The binder covered a largely helical surface of a reverse transcriptase zinc-binding domain-containing protein from Brachypodium distachyon. This surface combined a hydrophobic patch with charged and polar side chains, and extended onto an adjacent loop and the C-terminal tail. All structures and effects on binding described here were computed, not measured.

Target sequence: MAHYPRKDLGDFANYKGRIKVRTVLKKQQILATDECPFGCTASESPTHLALECSCSRLVFQMLGIDVVGVRQIDDLFIHEKTLIAQNKVAACEVVTVAVLWNIWLARNRKVFDDQIISVPMVVRQCSETLKLWCHRLKSKEKLAAQKWLEDWPS

Starting binder, a 93-residue minibinder: DREKLEKAFEEAAEELVEAIAKESNDFLKRTAEDLFKYAKENEGLSFDEEMFKATKQMVRKHLKGGPDEDALKEIEKHLKAVYEASKALRESR

Modelled complex:
Amino acid sequence: MAHYPRKDLGDFANYKGRIKVRTVLKKQQILATDECPFGCTASESPTHLALECSCSRLVFQMLGIDVVGVRQIDDLFIHEKTLIAQNKVAACEVVTVAVLWNIWLARNRKVFDDQIISVPMVVRQCSETLKLWCHRLKSKEKLAAQKWLEDWPS
Amino acid sequence: DREKLEKAFEEAAEELVEAIAKESNDFLKRTAEDLFKYAKENEGLSFDEEMFKATKQMVRKHLKGGPDEDALKEIEKHLKAVYEASKALRESR
Repeated sequence: MAHYPRKDLGDFANYKGRIKVRTVLKKQQILATDECPFGCTASESPTHLALECSCSRLVFQMLGIDVVGVRQIDDLFIHEKTLIAQNKVAACEVVTVAVLWNIWLARNRKVFDDQIISVPMVVRQCSETLKLWCHRLKSKEKLAAQKWLEDWPS
Repeated sequence: DREKLEKAFEEAAEELVEAIAKESNDFLKRTAEDLFKYAKENEGLSFDEEMFKATKQMVRKHLKGGPDEDALKEIEKHLKAVYEASKALRESR
């Protein structure tokens, strides 16, 4: 029975989660198939899964995040800040981590459980994740996360 | 037959992209292209009711209250056409 490495995400409130999510993606890469699990013909890699796959690009786009010109996952944390309304900036990191985390979970559900994955489902899961994580955020970051949630699809 | 339904989907998707291309919003243009690619990778089957609603809400958010609000009605018409073409493909399976 497959176990996902959840302990790397234990203390989210004390750490922003960016490094833990990237570590999980890197550790699980060895088990990935050569083809993208979301149905495109490109080889799976952390960069393709997060930034180049049409499914993942649509998830970001539906959430109001433009990933054009972002070539590496780390650049999401820089690029996003320059394009974001000021009242949302304080939550850019937690939002980006929530999206990357849910893309990773969807990839694992497809690969290990052969579940059908859809863009609206991942978008909804991002909203649920951010709502849950929002309770652990400091006031400034929490207010910004709520602004993100107000703009996200219902 | 199925080949005619796939052509109808591609035509509807091209018309949606063209309608959005009249606008100045580069983000919506890229989104339309990725929507077409995503749906085509699933033989036109993936543009279901949830996708239609989410896309419509996103388009409204970017256009409502702005200088291009007049285009909203036309873009939503094309978006519905893409949804109906995808539905026809799903029902043909």

Helix 2 of the binder lay along target residues S54 to V68. Helix 3 faced the target's M62, V119, P120 and R124, together with the tail from D151 to S154. Each design introduced one replacement into the current lead and was compared with it, beginning with the starting binder.

## Design 1: R30K

R30, on binder helix 2, formed a salt bridge with target D66 and packed against V68 in the same loop. Its replacement with lysine appeared strongly detrimental to predicted binding, and the lead was unchanged. The variant could not be placed on the target with confidence. Lysine retains the positive charge, so the longer reach of arginine and its flat guanidinium group, which can engage both oxygens of a carboxylate, may have been needed here.

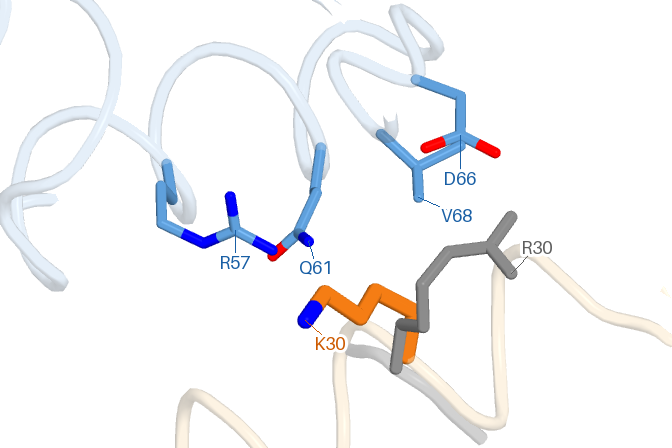
R30K overlaid on the lead's pose near target D66 and V68, with the old side chain in gray, the new one in orange and target residues in blue. Throughout, dashed lines are the polar contacts of just the one model drawn; the discussion ignores those that don't recur across predictions.

## Design 2: M51F

M51, on binder helix 3, packed against target M62, V119 and P120. The computed verdict on M51F was a large loss, and it was not adopted. No reliable binding mode emerged. Both residues are hydrophobic, but methionine can bend to follow an uneven surface, whereas a rigid phenyl ring may not have fitted among these side chains.

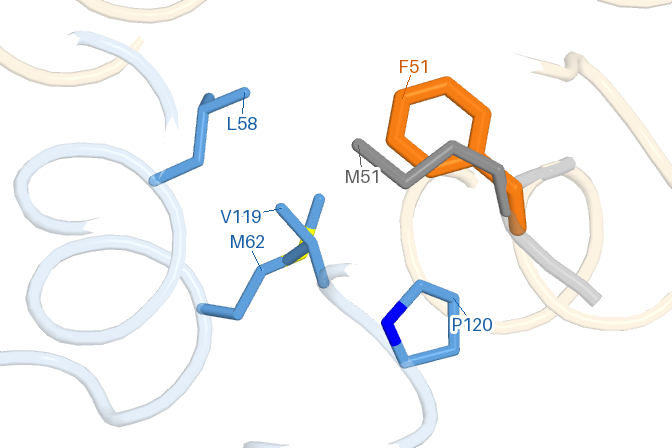
M51F superposed on the lead's pose, with target L58, M62, V119 and P120.

## Design 3: M51S

The same methionine, in contact with target M62, V119 and P120, was next replaced with small, polar serine. The prediction pointed to a large drop in affinity, so M51 stayed. The arrangement of the complex was again uncertain. Serine probably left the hydrophobic patch uncovered, and the two replacements together suggested a need for a side chain that is nonpolar, long and flexible.

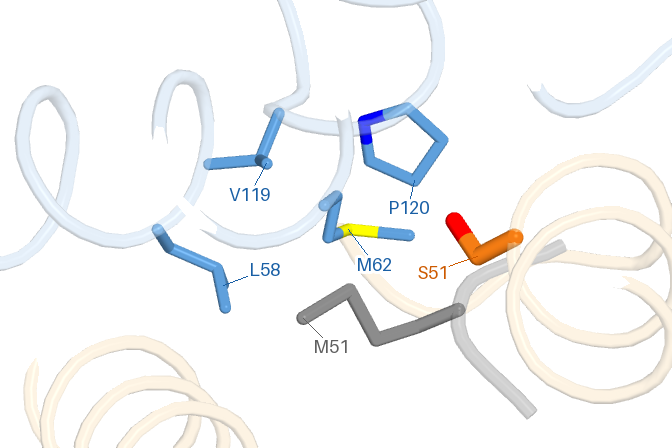
M51S shown with target L58, M62, V119 and P120.

## Design 4: E50K

E50, on binder helix 3, packed against target P120 and formed a salt bridge with R124. With lysine in its place, engagement of the target was expected to be severely impaired, and the replacement was discarded. No well-defined complex was obtained. Reversing the charge would both remove the salt bridge and bring a positive group toward R124, and either change could have contributed.

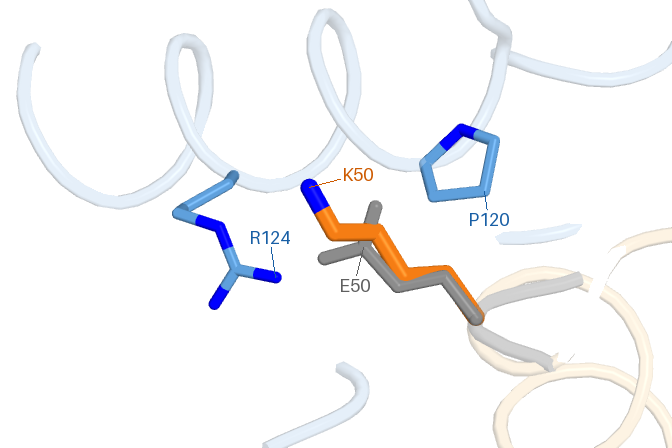
E50K overlaid on the lead's pose beside target P120 and R124.

## Design 5: E50A

E50A removed the side chain that touched target P120 and R124 without introducing an opposite charge. It appeared highly detrimental to modelled binding, and the glutamate was retained. This variant also lacked a dependable position on the target. Since alanine cannot repel R124, the simplest explanation for both results was the loss of glutamate's own salt bridge and packing.

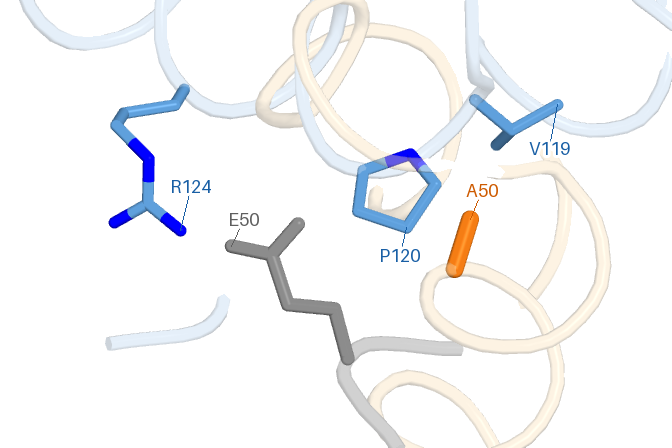
E50A superposed on the lead's pose, with target V119, P120 and R124.

## Design 6: T55S

T55, on binder helix 3, only grazed target M62, and serine differs from it by a methyl group. The computed effect of T55S was neutral, leaving the lead in place. S55 made similarly faint contact with M62. Elsewhere, binder T31 gained packing on target Q61 and binder A54 on target P153, while binder E41 lost its hydrogen bond to target S54 and binder K37 came near the like-charged target R57. The methyl group apparently contributed little in this background.

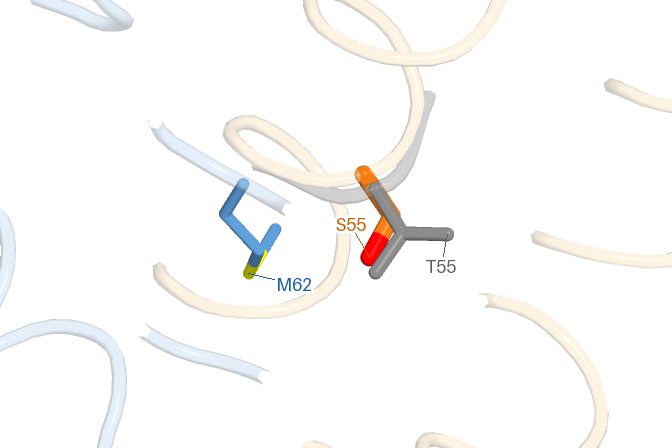
T55S shown beside target M62.

## Design 7: Q57S

Q57, on binder helix 3, packed against target P153 and hydrogen-bonded to the backbone of the terminal S154. Shortening it to serine was predicted to make no real difference to affinity, and the lead was kept. S57 lost the hydrogen bond and scarcely reached P153, while binder T31 gained packing on target Q61. A hydrogen bond to an exposed chain end competes with water, which may explain why it was dispensable.

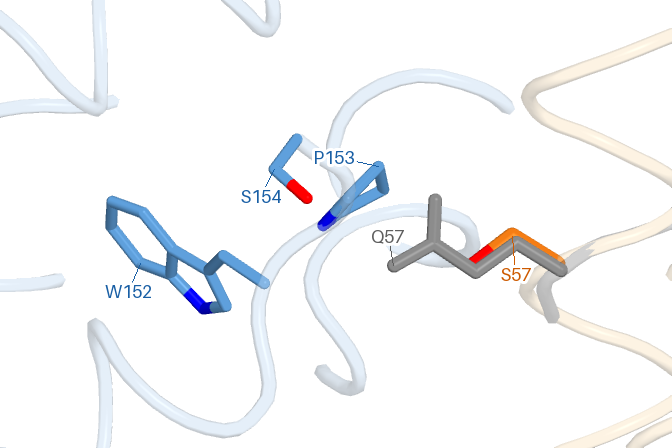
Q57S shown with target W152, P153 and S154.

## Design 8: Q57D

Q57D placed a short, acidic side chain where glutamine had touched target P153 and S154. Engagement of the target was expected to be preserved, and the replacement was not carried forward. D57 made no persistent contact with the target. This supported the inference that the glutamine's contacts with the tail added little.

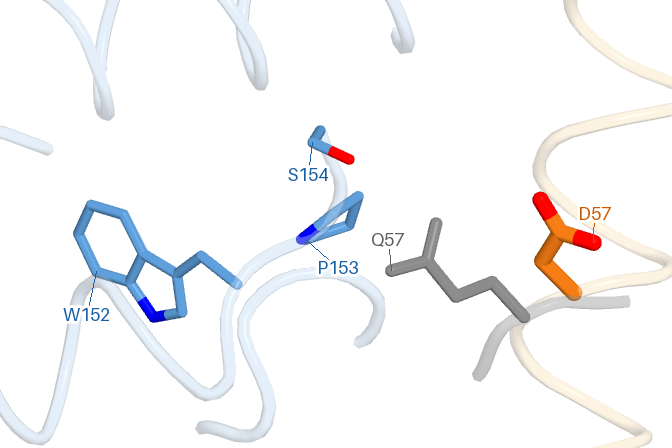
Q57D shown with target W152, P153 and S154.

## Design 9: Y38K

Y38, on binder helix 2, packed against target C55, L58 and V119. Replacing it with lysine appeared markedly detrimental to predicted binding, so the tyrosine remained. The variant had no trustworthy placement on the target. Lysine probably could not reproduce the broad face of the ring, and its charge would be poorly accommodated against these largely nonpolar residues.

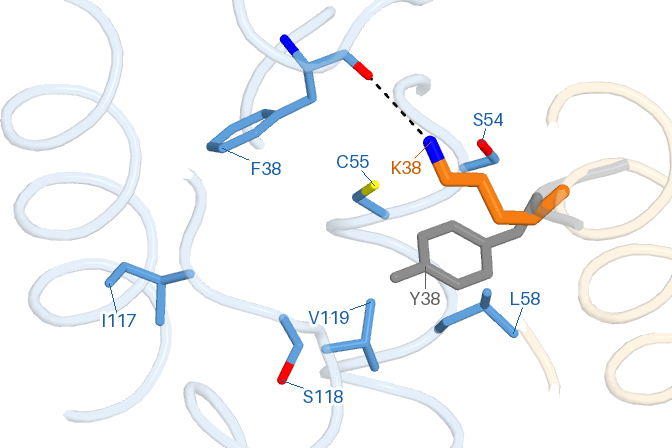
Y38K shown with target residues including S54, C55, L58 and V119.

## Design 10: D34V

D34, on binder helix 2, packed against target R57 and L58, formed a salt bridge with R57 and hydrogen-bonded to Q61. The computed verdict on D34V was a large gain, and this design became the current lead.

V34 gave up both polar interactions and packed against target R57, L58 and Q61. Binder T31 now hydrogen-bonded to and packed on Q61, and binder Y38 added contact with target S54. Aspartate had probably paid a price for shedding water next to L58, whereas valine suited both the leucine and the aliphatic portions of R57 and Q61. A salt bridge in a model therefore did not necessarily mark the best residue for a position.

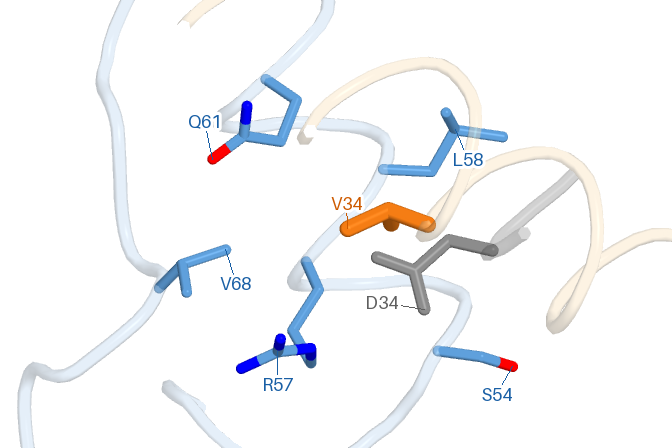
D34V shown with target residues including R57, L58 and Q61.

## Design 11: N42R

N42, on binder helix 2, had no stable contact with the target and was replaced with the longer, positively charged arginine. The prediction indicated a large loss of affinity, and the D34V lead stood. No convincing complex was obtained. The contacts did not explain this result, since the asparagine had no steady interaction with the target to lose.

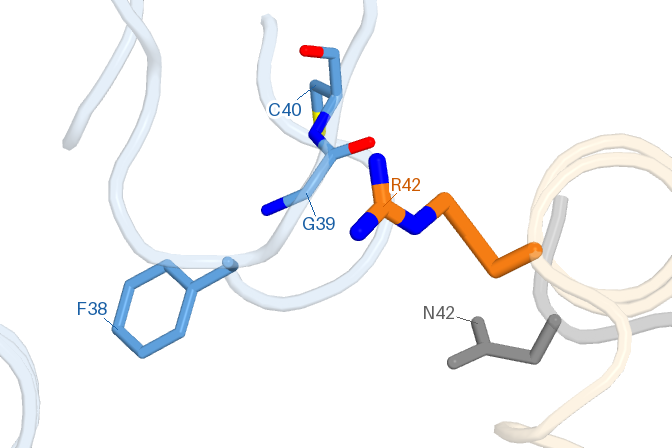
N42R overlaid on the lead's pose, with target F38, G39 and C40.

## Design 12: M58Y

M58, on binder helix 3, packed against target M62. With tyrosine at this position, engagement of the target was predicted to be greatly impaired, and the methionine was kept. The variant's position on the target was unresolved. As with phenylalanine at binder position 51, a stiff aromatic ring may have been too bulky for a space that methionine could adapt to.

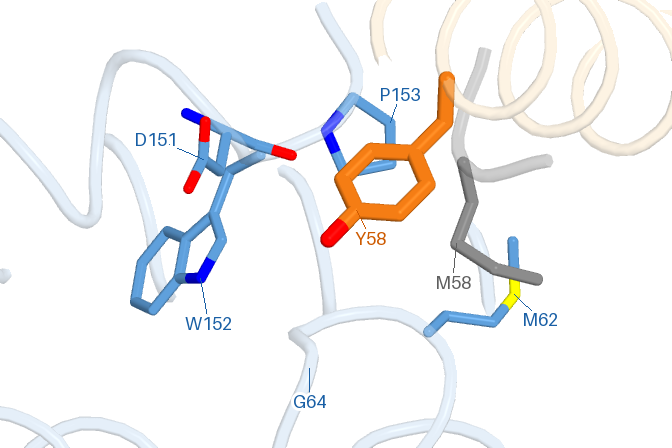
M58Y superposed on the lead's pose, with target M62, G64, D151, W152 and P153.

## Design 13: Y38G

In the current lead, binder Y38 packed against target S54, C55, L58 and V119. Removing its side chain with Y38G appeared strongly detrimental to computed binding, and the lead did not change. No binding mode could be assigned with confidence. Glycine introduces no charge, so lost packing was a likely cause, although it could also have destabilized helix 2.

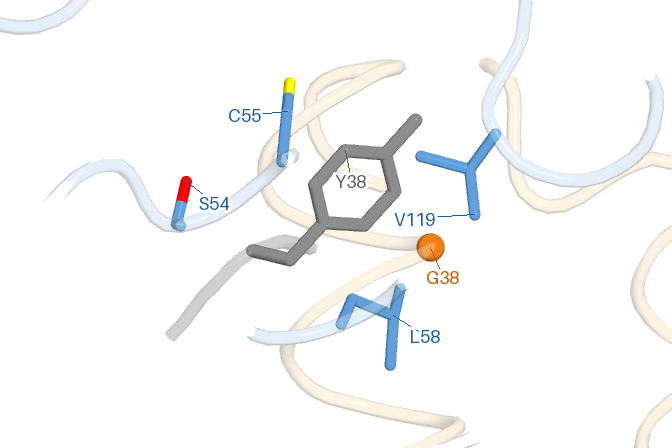
Y38G overlaid on the lead's pose, with target S54, C55, L58 and V119.

## Design 14: A54L

A54, on binder helix 3, touched only target P153 in the current lead. The computed verdict on A54L was a clear gain, and the design carrying both D34V and A54L became the lead.

L54 packed against target M62, P120, V123 and P153. Binder T55 also settled against M62, and binder K61 shifted its hydrogen bond from the backbone of target E150 to that of D151. Leucine probably filled a hydrophobic recess between the target's helices and tail that alanine had been too small to occupy.

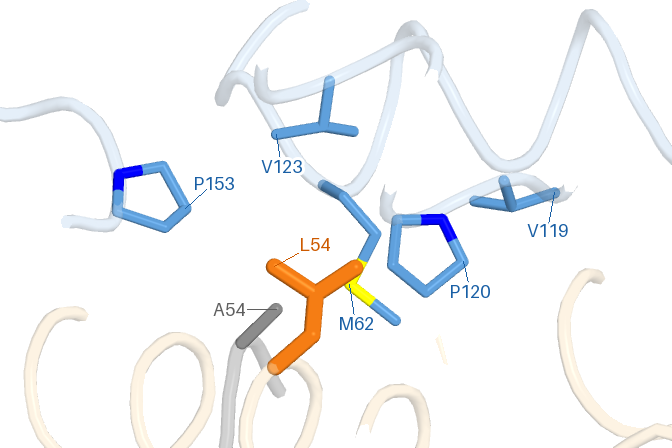
A54L shown with target M62, V119, P120, V123 and P153.

## Design 15: Y38H

Y38H placed a smaller aromatic ring where the binder's tyrosine contacted target S54, C55, L58 and V119. Predicted affinity was essentially unchanged, and the lead retained Y38. H38 still packed against target S54, C55 and L58 but no longer against V119, and binder K61 lost its hydrogen bond to the backbone of target D151. A flat, largely uncharged ring therefore seemed sufficient here, even without the tyrosine hydroxyl or the V119 contact.

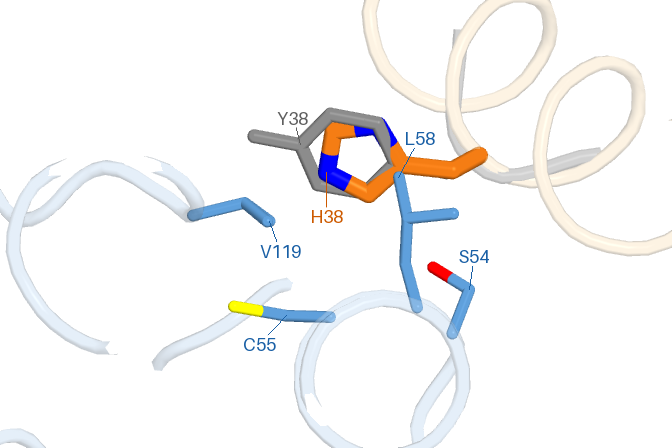
Y38H shown with target S54, C55, L58 and V119.

## Design 16: Y38R

Y38R exchanged the same ring, packed on target S54, C55, L58 and V119, for a long side chain with a planar, charged tip. Engagement of the target was expected to be severely impaired, and the replacement was rejected. The complex could not be modelled reliably. Taken with the lysine, glycine and histidine designs, this suggested that the site favored an aromatic ring, for which length and a flat cationic group were no substitute.

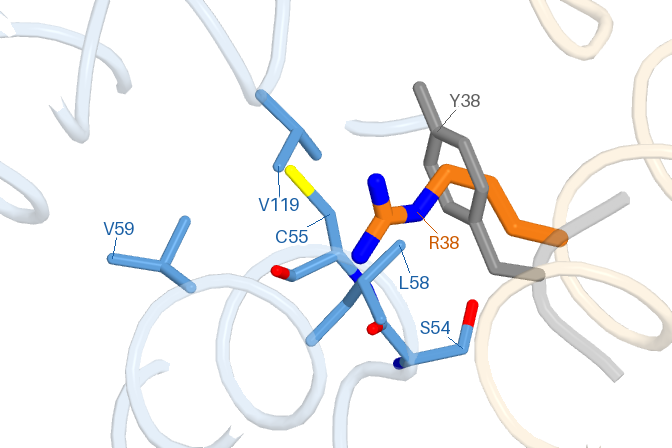
Y38R superposed on the lead's pose, with target S54, C55, L58, V59 and V119.

## The final design and the target's preferences

The best design overall was design 14, which carried D34V and A54L. It was predicted to bind far better than the starting binder, and its interface was modelled with confidence.

Final sequence: DREKLEKAFEEAAEELVEAIAKESNDFLKRTAEVLFKYAKENEGLSFDEEMFKLTKQMVRKHLKGGPDEDALKEIEKHLKAVYEASKALRESR

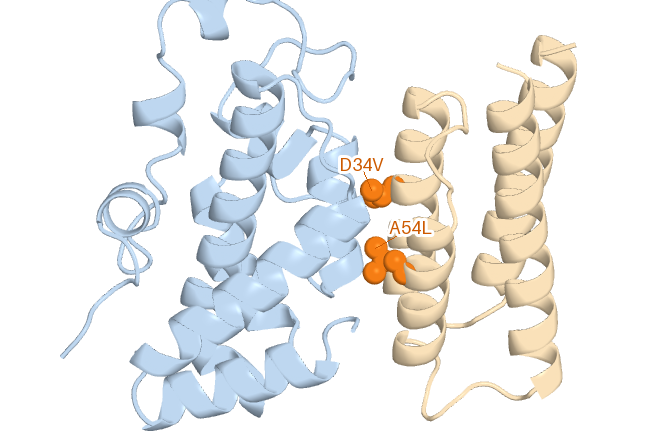
The final complex, with the target in pale blue, the binder in pale orange and the side chains that differ from the start as orange spheres.

The predictions favored a binder that covered the hydrophobic surface formed by target L58, M62, V119, P120 and V123 with closely fitting side chains. On binder helix 2, this meant valine rather than aspartate at position 34 and an aromatic ring, tyrosine or histidine, at position 38. On helix 3, it meant leucine rather than alanine at position 54 and flexible methionines at positions 51 and 58. Around this core, the predictions favored keeping the salt bridges from binder R30 to target D66 and from binder E50 to target R124. Binder positions 55 and 57 tolerated the replacements tried, while contacts made by F27, T31, L35, E41 and K61 were not tested directly.

The changes to avoid, according to the predictions, were the bulky rings tried at binder positions 51 and 58, serine at 51, and a positive charge or glycine at 38. Also disfavored were loss of the glutamate at 50, even the conservative change to lysine at 30 and, for reasons that remained unclear, arginine at 42.